Interviewer: The target is a CopC domain-containing protein from Komagataeibacter: MLRMLGLSATLSGAVVAQACAAPALVHSDPAPGARVAAGNVAVKLTFDTVIDPFRARLLLLGPSGVPQLLPASPIDDEQQSIATSVALTPGHYVLHWRMRARTGDPVQGTLPFDVGAPAAPVAAR

The starting antibody Fv, numbered sequentially along each chain, is: VH: QVQLVQSGAEVKKPGASVKVSCKGSGYTLTDDSMHWVRQAPGQRLEWIGEINLEVDETKYNQKFKGRVTLTVDISASTAYMELSSLRSEDTAVYYCARGEDTPNLYIWGQGTLVTVSS VL: DVVMTQSPLSLPVTPGEPASISCRSSQSLLNSNRLVYLNWYLQKPGQSPQLLIYGGKYLASGVPDRFSGSGSGTDFTLKISRVEAEDVGVYYCMQGLQVPYTFGQGTKVEIK

Modelled complex:
């Protein structure tokens, strides 16, 4: 419990060695269940610790029923976020993700989202 | 705890075929790619191909195209490599190895010696 | 095919001393995603290869920190800060960027 440990969080810099072993997803874009425009869809996953992009797995399932591995790209020097992009047609999609820190067991989860019609042209009313 | 156990040594004549098995334990074969690599006596390691069941994809080194077939029996947790039209230069130790999404070969089988002699 | 060239091919060492092995690729191994697709393996006498380093510099699970990797682009180095008797064997670099994946010739490390 952070509040209890906040009272004793005057700990050494190495104390976290026994705390967190596995990454936790703290943010996604799109958000779970969101609807995005068709076309090139950007996906970003952000974790609460450093992850290993060499050991990330991004598997997309959509209306075709044919799974697709997506490349994972580190976004910044913090290495807590990875991104990918993919051209998608309208439908329901689920991104199955698996992540590892450089040490410890992998964690996995899903990111469901919907793809709707392509974005309207800028001049649209 | 993940292990890959390969079938035993084989002696074959030129023109024959060989099928090497690689049984996995402690992990699901469909999660990562299975790779096959060989090492002829005194030679460097040589990548043969990979099979990835998550995306139903098999890739081969062009050197072996037409002679090698990679398959998986999911119910038996066993991968197979079959090499046909054997030649004396196919004498080598054949390894199976698992790779994650980048091709890091982090677990290897014990190797299977295939000897091709007339 | 990407050609991988190691140097030296034979490296006699004294226990406790450092050792260094070079690997050069015929093409850059730095991908557009900013990752480097270079691995190092050790094959001890009579054994299967084992992964030491992936991504040019990251230690595989269970590998002692006396091993380190460096380099990017086409030139890579594996270093052992203090060689131990258990470190003997043949070291291979491998590129994982383009099919067919290819290995260097190997560097035999042995106690002199």
């Amino acid at each position: 419990m952070l509040r209890m440990l906040g009272l004793s969080a005057t700990l050494s810099g190495a104390v976290v060695a026994q705390a967190c072993a596995a990454p936790a997803l703290v943010h996604s874009d799109p958000a779970p269940g969101a609807r995005v425009a068709a076309g090139n869809v950007a996906v970003k996953l952000t974790f609460d610790t450093v992850i290993d992009p060499f050991r990330a797995r991004l598997l997309l399932l959509g209306p075709s029923g044919v799974p697709q591995l997506l490349p994972a790209s580190p976004i910044d020097d913090e290495q807590q976020s990875i991104a990918t992009s993919v051209a998608l047609t309208p439908g329901h999609y689920v991104l199955h993700w698996r992540m590892r820190a450089r040490t410890g067991d992998p964690v996995q989860g899903t990111l469901p989202f919907d793809v709707g019609a392509p974005a309207a042209p800028v001049a649209a009313r | 705890q993940v292990q890959l156990v390969q079938s035993g040594a084989e002696v074959k004549k030129p023109g024959a075929s060989v099928k090497v098995s690689c049984k996995g334990s402690g992990y699901t074969l469909t999660d990562d790619s299975m790779h096959w690599v060989r090492q002829a006596p005194g030679q460097r390691l040589e990548w043969i191909g990979e099979i990835n069941l998550e995306v139903d994809e098999t890739k081969y080194n062009q050197k072996f195209k037409g002679r090698v077939t990679l398959t998986v029996d999911i119910s038996a947790s066993t991968a197979y490599m079959e090499l046909s039209s054997l030649r004396s230069e196919d004498t080598a130790v054949y390894y199976c190895a698992r790779g994650e999404d980048t091709p890091n070969l982090y677990i290897w089988g014990q190797g299977t010696l295939v000897t091709v002699s007339s | 095919d990407v050609v991988m060239t190691q140097s030296p091919l034979s490296l006699p060492v004294t226990p406790g001393e450092p050792a260094s092995i070079s690997c050069r690729s015929s093409q850059s191994l730095l991908n557009s995603n900013r990752l480097v697709y270079l691995n190092w393996y050790l094959q001890k006498p009579g054994q299967s290869p084992q992964l030491l380093i992936y991504g040019g510099k990251y230690l595989a699970s269970g590998v002692p920190d006396r091993f380190s990797g460096s380099g990017s682009g086409t030139d890579f180095t594996l270093k052992i800060s203090r060689v131990e008797a258990e470190d003997v064997g043949v070291y291979y670099c491998m590129q994982g960027l383009q099919v067919p994946y290819t290995f260097g010739q190997g560097t035999k490390v042995e106690i002199k």

Designer: All structures and binding changes here are computed rather than measured, and reflect how a structure prediction model rates each variant's interface.

Interviewer: Writing H: and L: for the heavy and light chains, and no prefix for the target, what do H:E100->D and L:V36->W do?

Designer: They are predicted to impair binding. In CDR-H3, H:E100 lies against target R55 and forms a salt bridge with it, whereas aspartate only grazes F54 and R55. Position L:36 hardly meets F54 with either side chain. The shorter acid's lack of reach is the likely cause, though neither change is isolated.

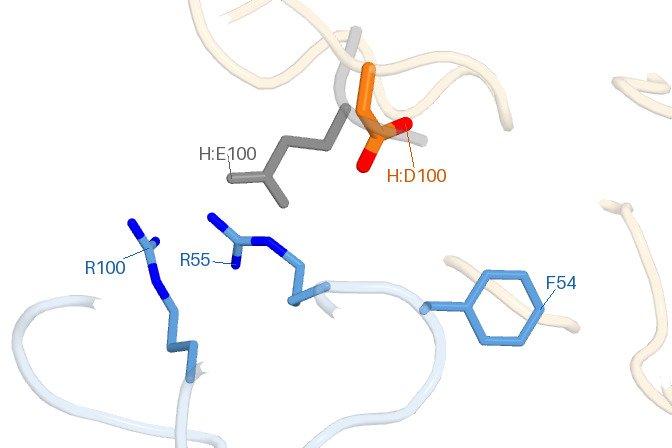
H:E100->D near target F54, R55 and R100, with the old side chain gray, the new one orange and target residues blue. Only one of the repeated predictions is pictured each time, with dashes for its possible hydrogen bonds; the text counts only contacts that most of the models share.

Interviewer: What about H:T102->G, also in CDR-H3?

Designer: Predicted binding is stronger, and this becomes the incumbent. Glycine gives up threonine's packing and backbone hydrogen bond with F54, but H:Y106 now rests against R55. H:D31 moves its backbone hydrogen bond from R57 to R98, while H:D32 loses its salt bridge to R98. A smaller, more flexible residue may let the loop settle better.

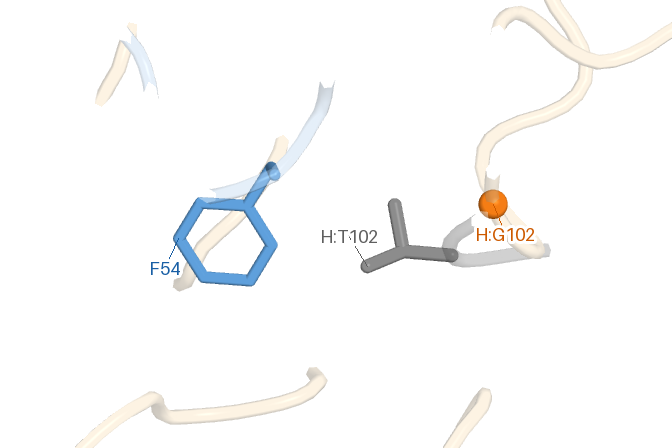
H:T102->G beside target F54.

Interviewer: How does H:E54->F with L:R34->T fare?

Designer: It underperforms the incumbent in silico. In CDR-H2, phenylalanine keeps glutamate's contact with L59 but cannot replace its salt bridge to R57. Position L:34 stays marginal. Elsewhere, H:D101 pairs with R57, but H:R98 comes close to the target's like-charged R98. Poorer charge matching may explain the pair's result.

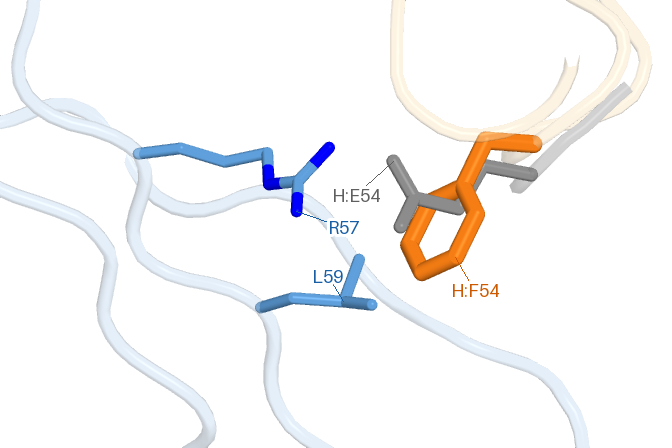
H:E54->F with target R57 and L59.

Interviewer: And L:R34->M alone?

Designer: Predicted binding is about the same, so the incumbent stays. This CDR-L1 arginine only brushes P74 and I75, and methionine makes no lasting contact. H:D31 gains a salt bridge to R98 without evident benefit. The arginine seems dispensable here.

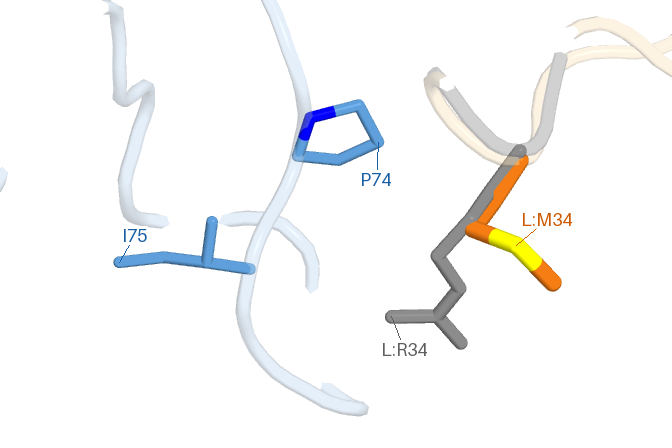
L:R34->M near target P74 and I75.

Interviewer: What happens with H:E100->S and L:L35->Y?

Designer: They bring a large predicted loss. In the incumbent, H:E100 forms salt bridges with R55 and R100, and L:L35 nestles against P53, F54 and P74. The variant cannot be placed reliably, so its contacts are unknown. Serine removes the charge and tyrosine may crowd the hydrophobic patch; either could be responsible.

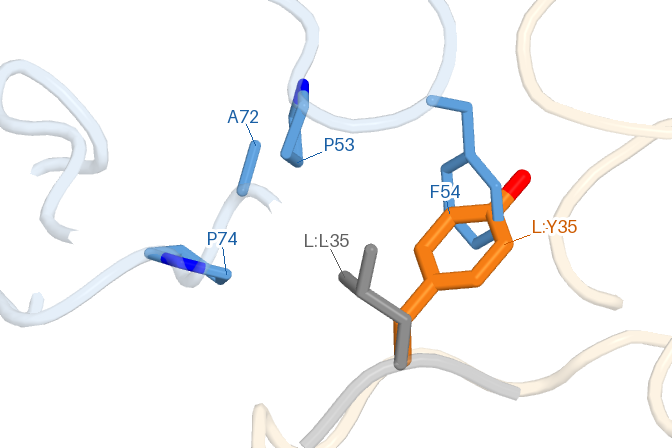
L:L35->Y overlaid on the earlier design's pose, with target P53, F54, A72 and P74.

Interviewer: Suppose CDR-H3 takes H:D101->I and H:N104->V.

Designer: Predicted binding is weaker. H:D101 lies along R55 and R57 and forms a salt bridge with R98, while isoleucine makes only glancing contacts. Valine sits more closely against F54 than asparagine does, but L:Y58 loses its packing there, and H:Y106 leaves R55. The added hydrophobic contact apparently cannot make up for removing an acid from among arginines.

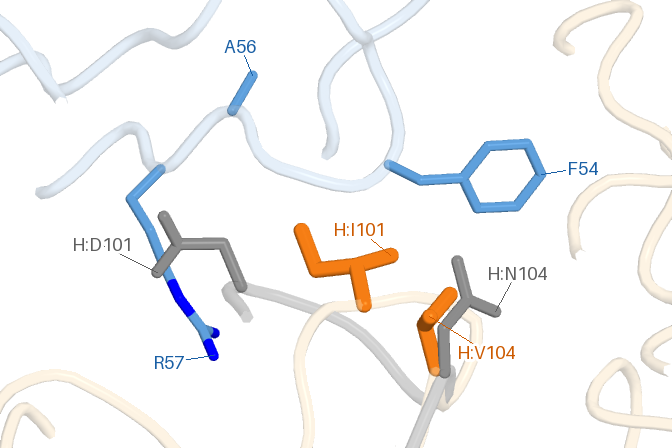
H:D101->I and H:N104->V near target F54, A56 and R57, with the old binder overlaid on the new pose.

Interviewer: What does L:Y37->V do in CDR-L1?

Designer: It is predicted to impair binding severely. The tyrosine leans on F54, whereas valine has no stable contact with the target. Across the interface, H:D101 also loses its packing with R57, and H:Y106 with R55. That suggests the aromatic ring both holds F54 and helps position CDR-H3.

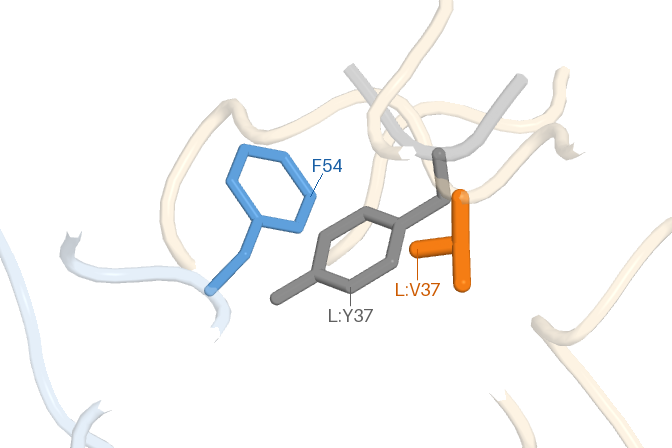
L:Y37->V beside target F54.

Interviewer: And H:V55->I in CDR-H2?

Designer: It roughly ties the incumbent in silico and is not kept. Both side chains cover P67 and L69, so the extra carbon seems tolerated but unneeded. The salt bridge between H:D31 and R98 appears again, with no clear reward.

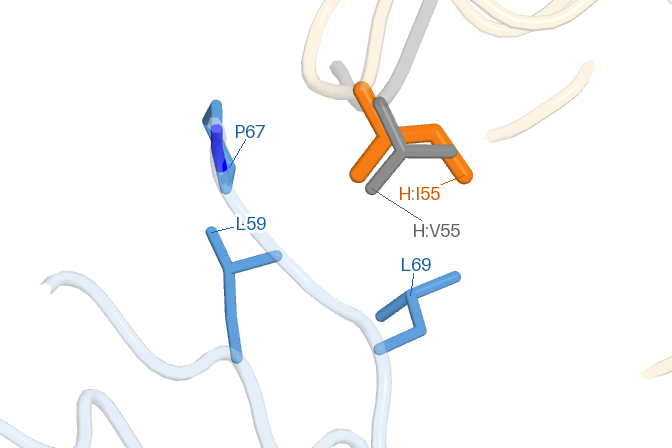
H:V55->I with target L59, P67 and L69.

Interviewer: How about L:L35->I?

Designer: Predicted binding is far weaker. Leucine fits against P53, F54 and P74, but with isoleucine no dependable binding arrangement emerges. The two are equal in size and similarly hydrophobic, so shape probably matters: isoleucine branches closer to the backbone, which may spoil the fit or distort CDR-L1.

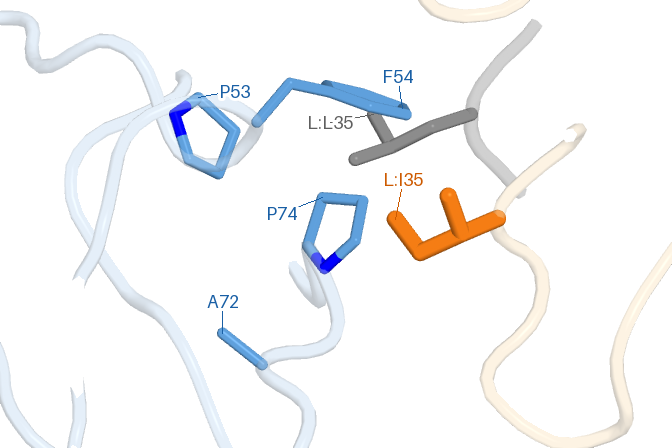
L:L35->I among target P53, F54, A72 and P74.

Interviewer: What comes of L:G55->D in CDR-L2?

Designer: The result is a steep predicted loss. Glycine just skims F54, and the aspartate variant's placement is too uncertain to read contacts from. There may be no room for a side chain, or the acid may be unwelcome near F54 and the negatively charged D52.

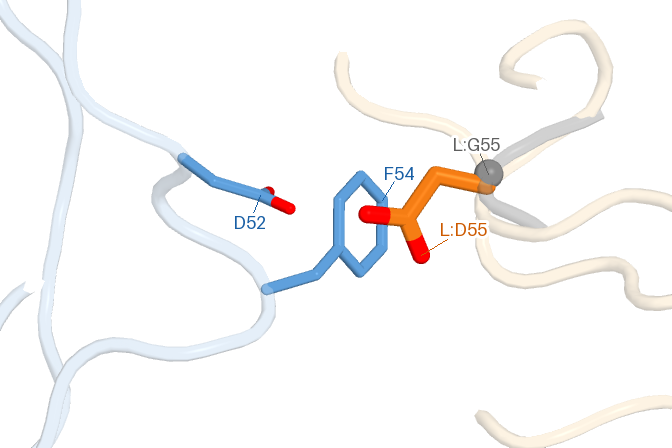
L:G55->D overlaid on the earlier design's pose, with target D52 and F54.

Interviewer: And H:N52->L in CDR-H2?

Designer: Predicted binding is essentially unchanged, and the incumbent stands. Leucine, like asparagine, scarcely reaches L69, so its hydrophobic surface seems to go unused. H:D31 picks up a backbone hydrogen bond to R57, to little effect.

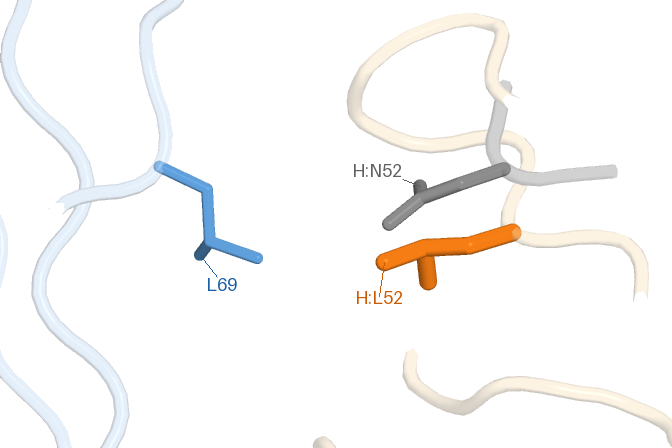
H:N52->L near target L69.

Interviewer: How do H:D56->N and H:Y106->F fare together?

Designer: They give a predicted gain, and both enter the incumbent. Position H:56 in CDR-H2 has no persistent target contact before or after, and either ring at H:106 in CDR-H3 lies against R55. The contacts do not explain the gain, and neither change can be credited alone.

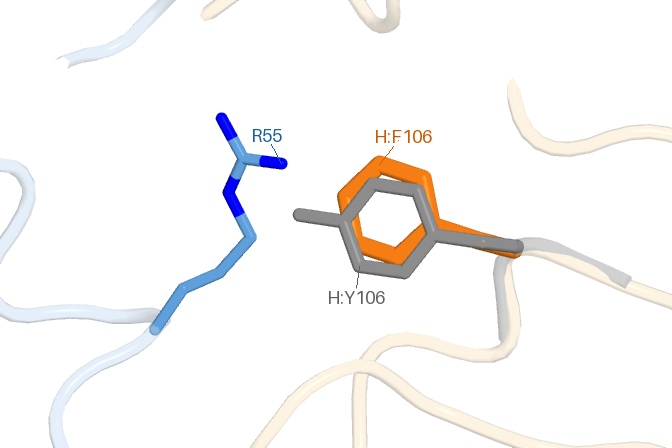
H:Y106->F beside target R55.

Interviewer: What about H:D31->Y with H:N52->E?

Designer: That variant underperforms the new incumbent in silico. In CDR-H1, tyrosine lies against R98, and the backbone hydrogen bond moves from R98 to R57. Glutamate forms a salt bridge with R57 and meets L69 more fully. However, H:D101 loses its packing with R57 and its salt bridge to R98, so the new contacts may displace more valuable ones.

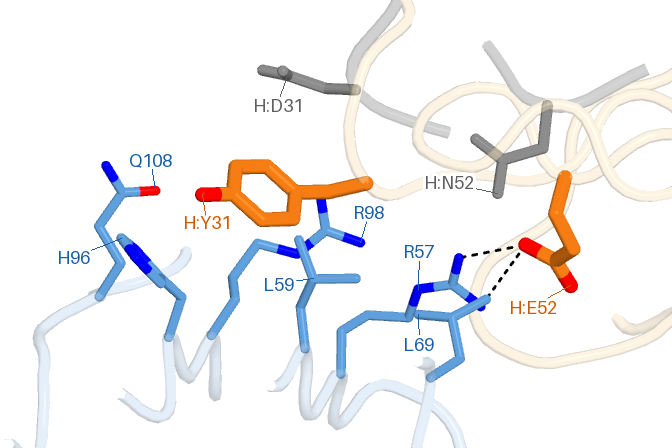
H:D31->Y and H:N52->E with target R57, L59, L69, H96, R98 and Q108.

Interviewer: And L:L35->M with the framework change L:Y54->N?

Designer: Predicted binding drops sharply. Methionine keeps F54 and P74 but trades P53 for S73. Asparagine still touches F54 but lacks tyrosine's hydrogen bond and packing with D52. The binder shifts, and H:D101 loses its hold on R55, R57 and R98, although H:D32 pairs with R98. Either change could be what unseats it.

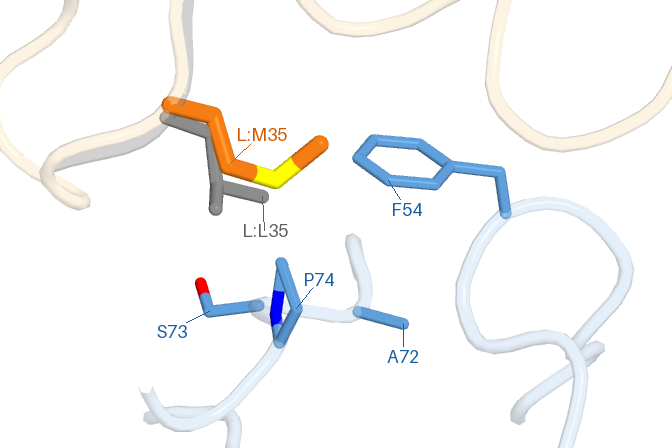
L:L35->M near target F54, A72, S73 and P74, with the old binder overlaid on the new pose.

Interviewer: Which design comes out best overall?

Designer: The one carrying H:D56->N, H:T102->G and H:Y106->F. It far outperforms the start in silico, with moderate confidence in its predicted interface. Its sequence is: VH: QVQLVQSGAEVKKPGASVKVSCKGSGYTLTDDSMHWVRQAPGQRLEWIGEINLEVNETKYNQKFKGRVTLTVDISASTAYMELSSLRSEDTAVYYCARGEDGPNLFIWGQGTLVTVSS VL: DVVMTQSPLSLPVTPGEPASISCRSSQSLLNSNRLVYLNWYLQKPGQSPQLLIYGGKYLASGVPDRFSGSGSGTDFTLKISRVEAEDVGVYYCMQGLQVPYTFGQGTKVEIK

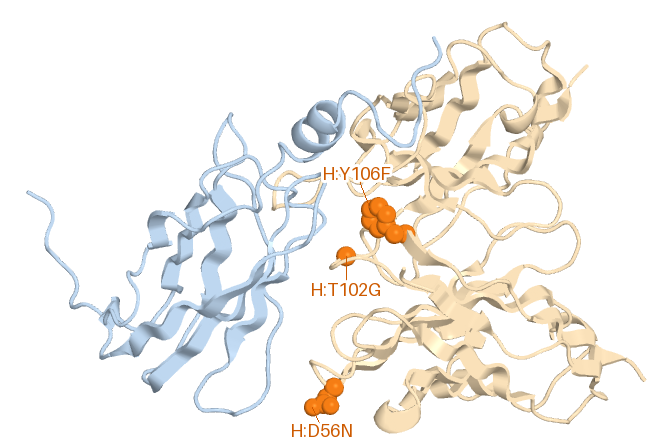
The final complex, with the target pale blue, the binder pale orange and side chains that differ from the start as orange spheres.

Interviewer: What does this target want from a binder?

Designer: The predictions favor heavy-chain acids facing the target's arginines: H:E54 at R57, the long H:E100 at R55 and R100, and H:D101 at R98 and R100. That evidence comes from paired changes, as does the support for H:N56 and for H:F106 against R55. Glycine is favored over threonine at H:102, and either valine or isoleucine suits H:55.

On the light chain, they favor a close fit around target F54: leucine at L:35, tyrosine at L:37, glycine at L:55 and probably tyrosine at L:54, which also bonds to D52. L:Y58 adds contacts with F54 and R102. They argue against reshaping that patch, even conservatively, against shortening or neutralizing those acids, and against adding contacts at the expense of H:D101.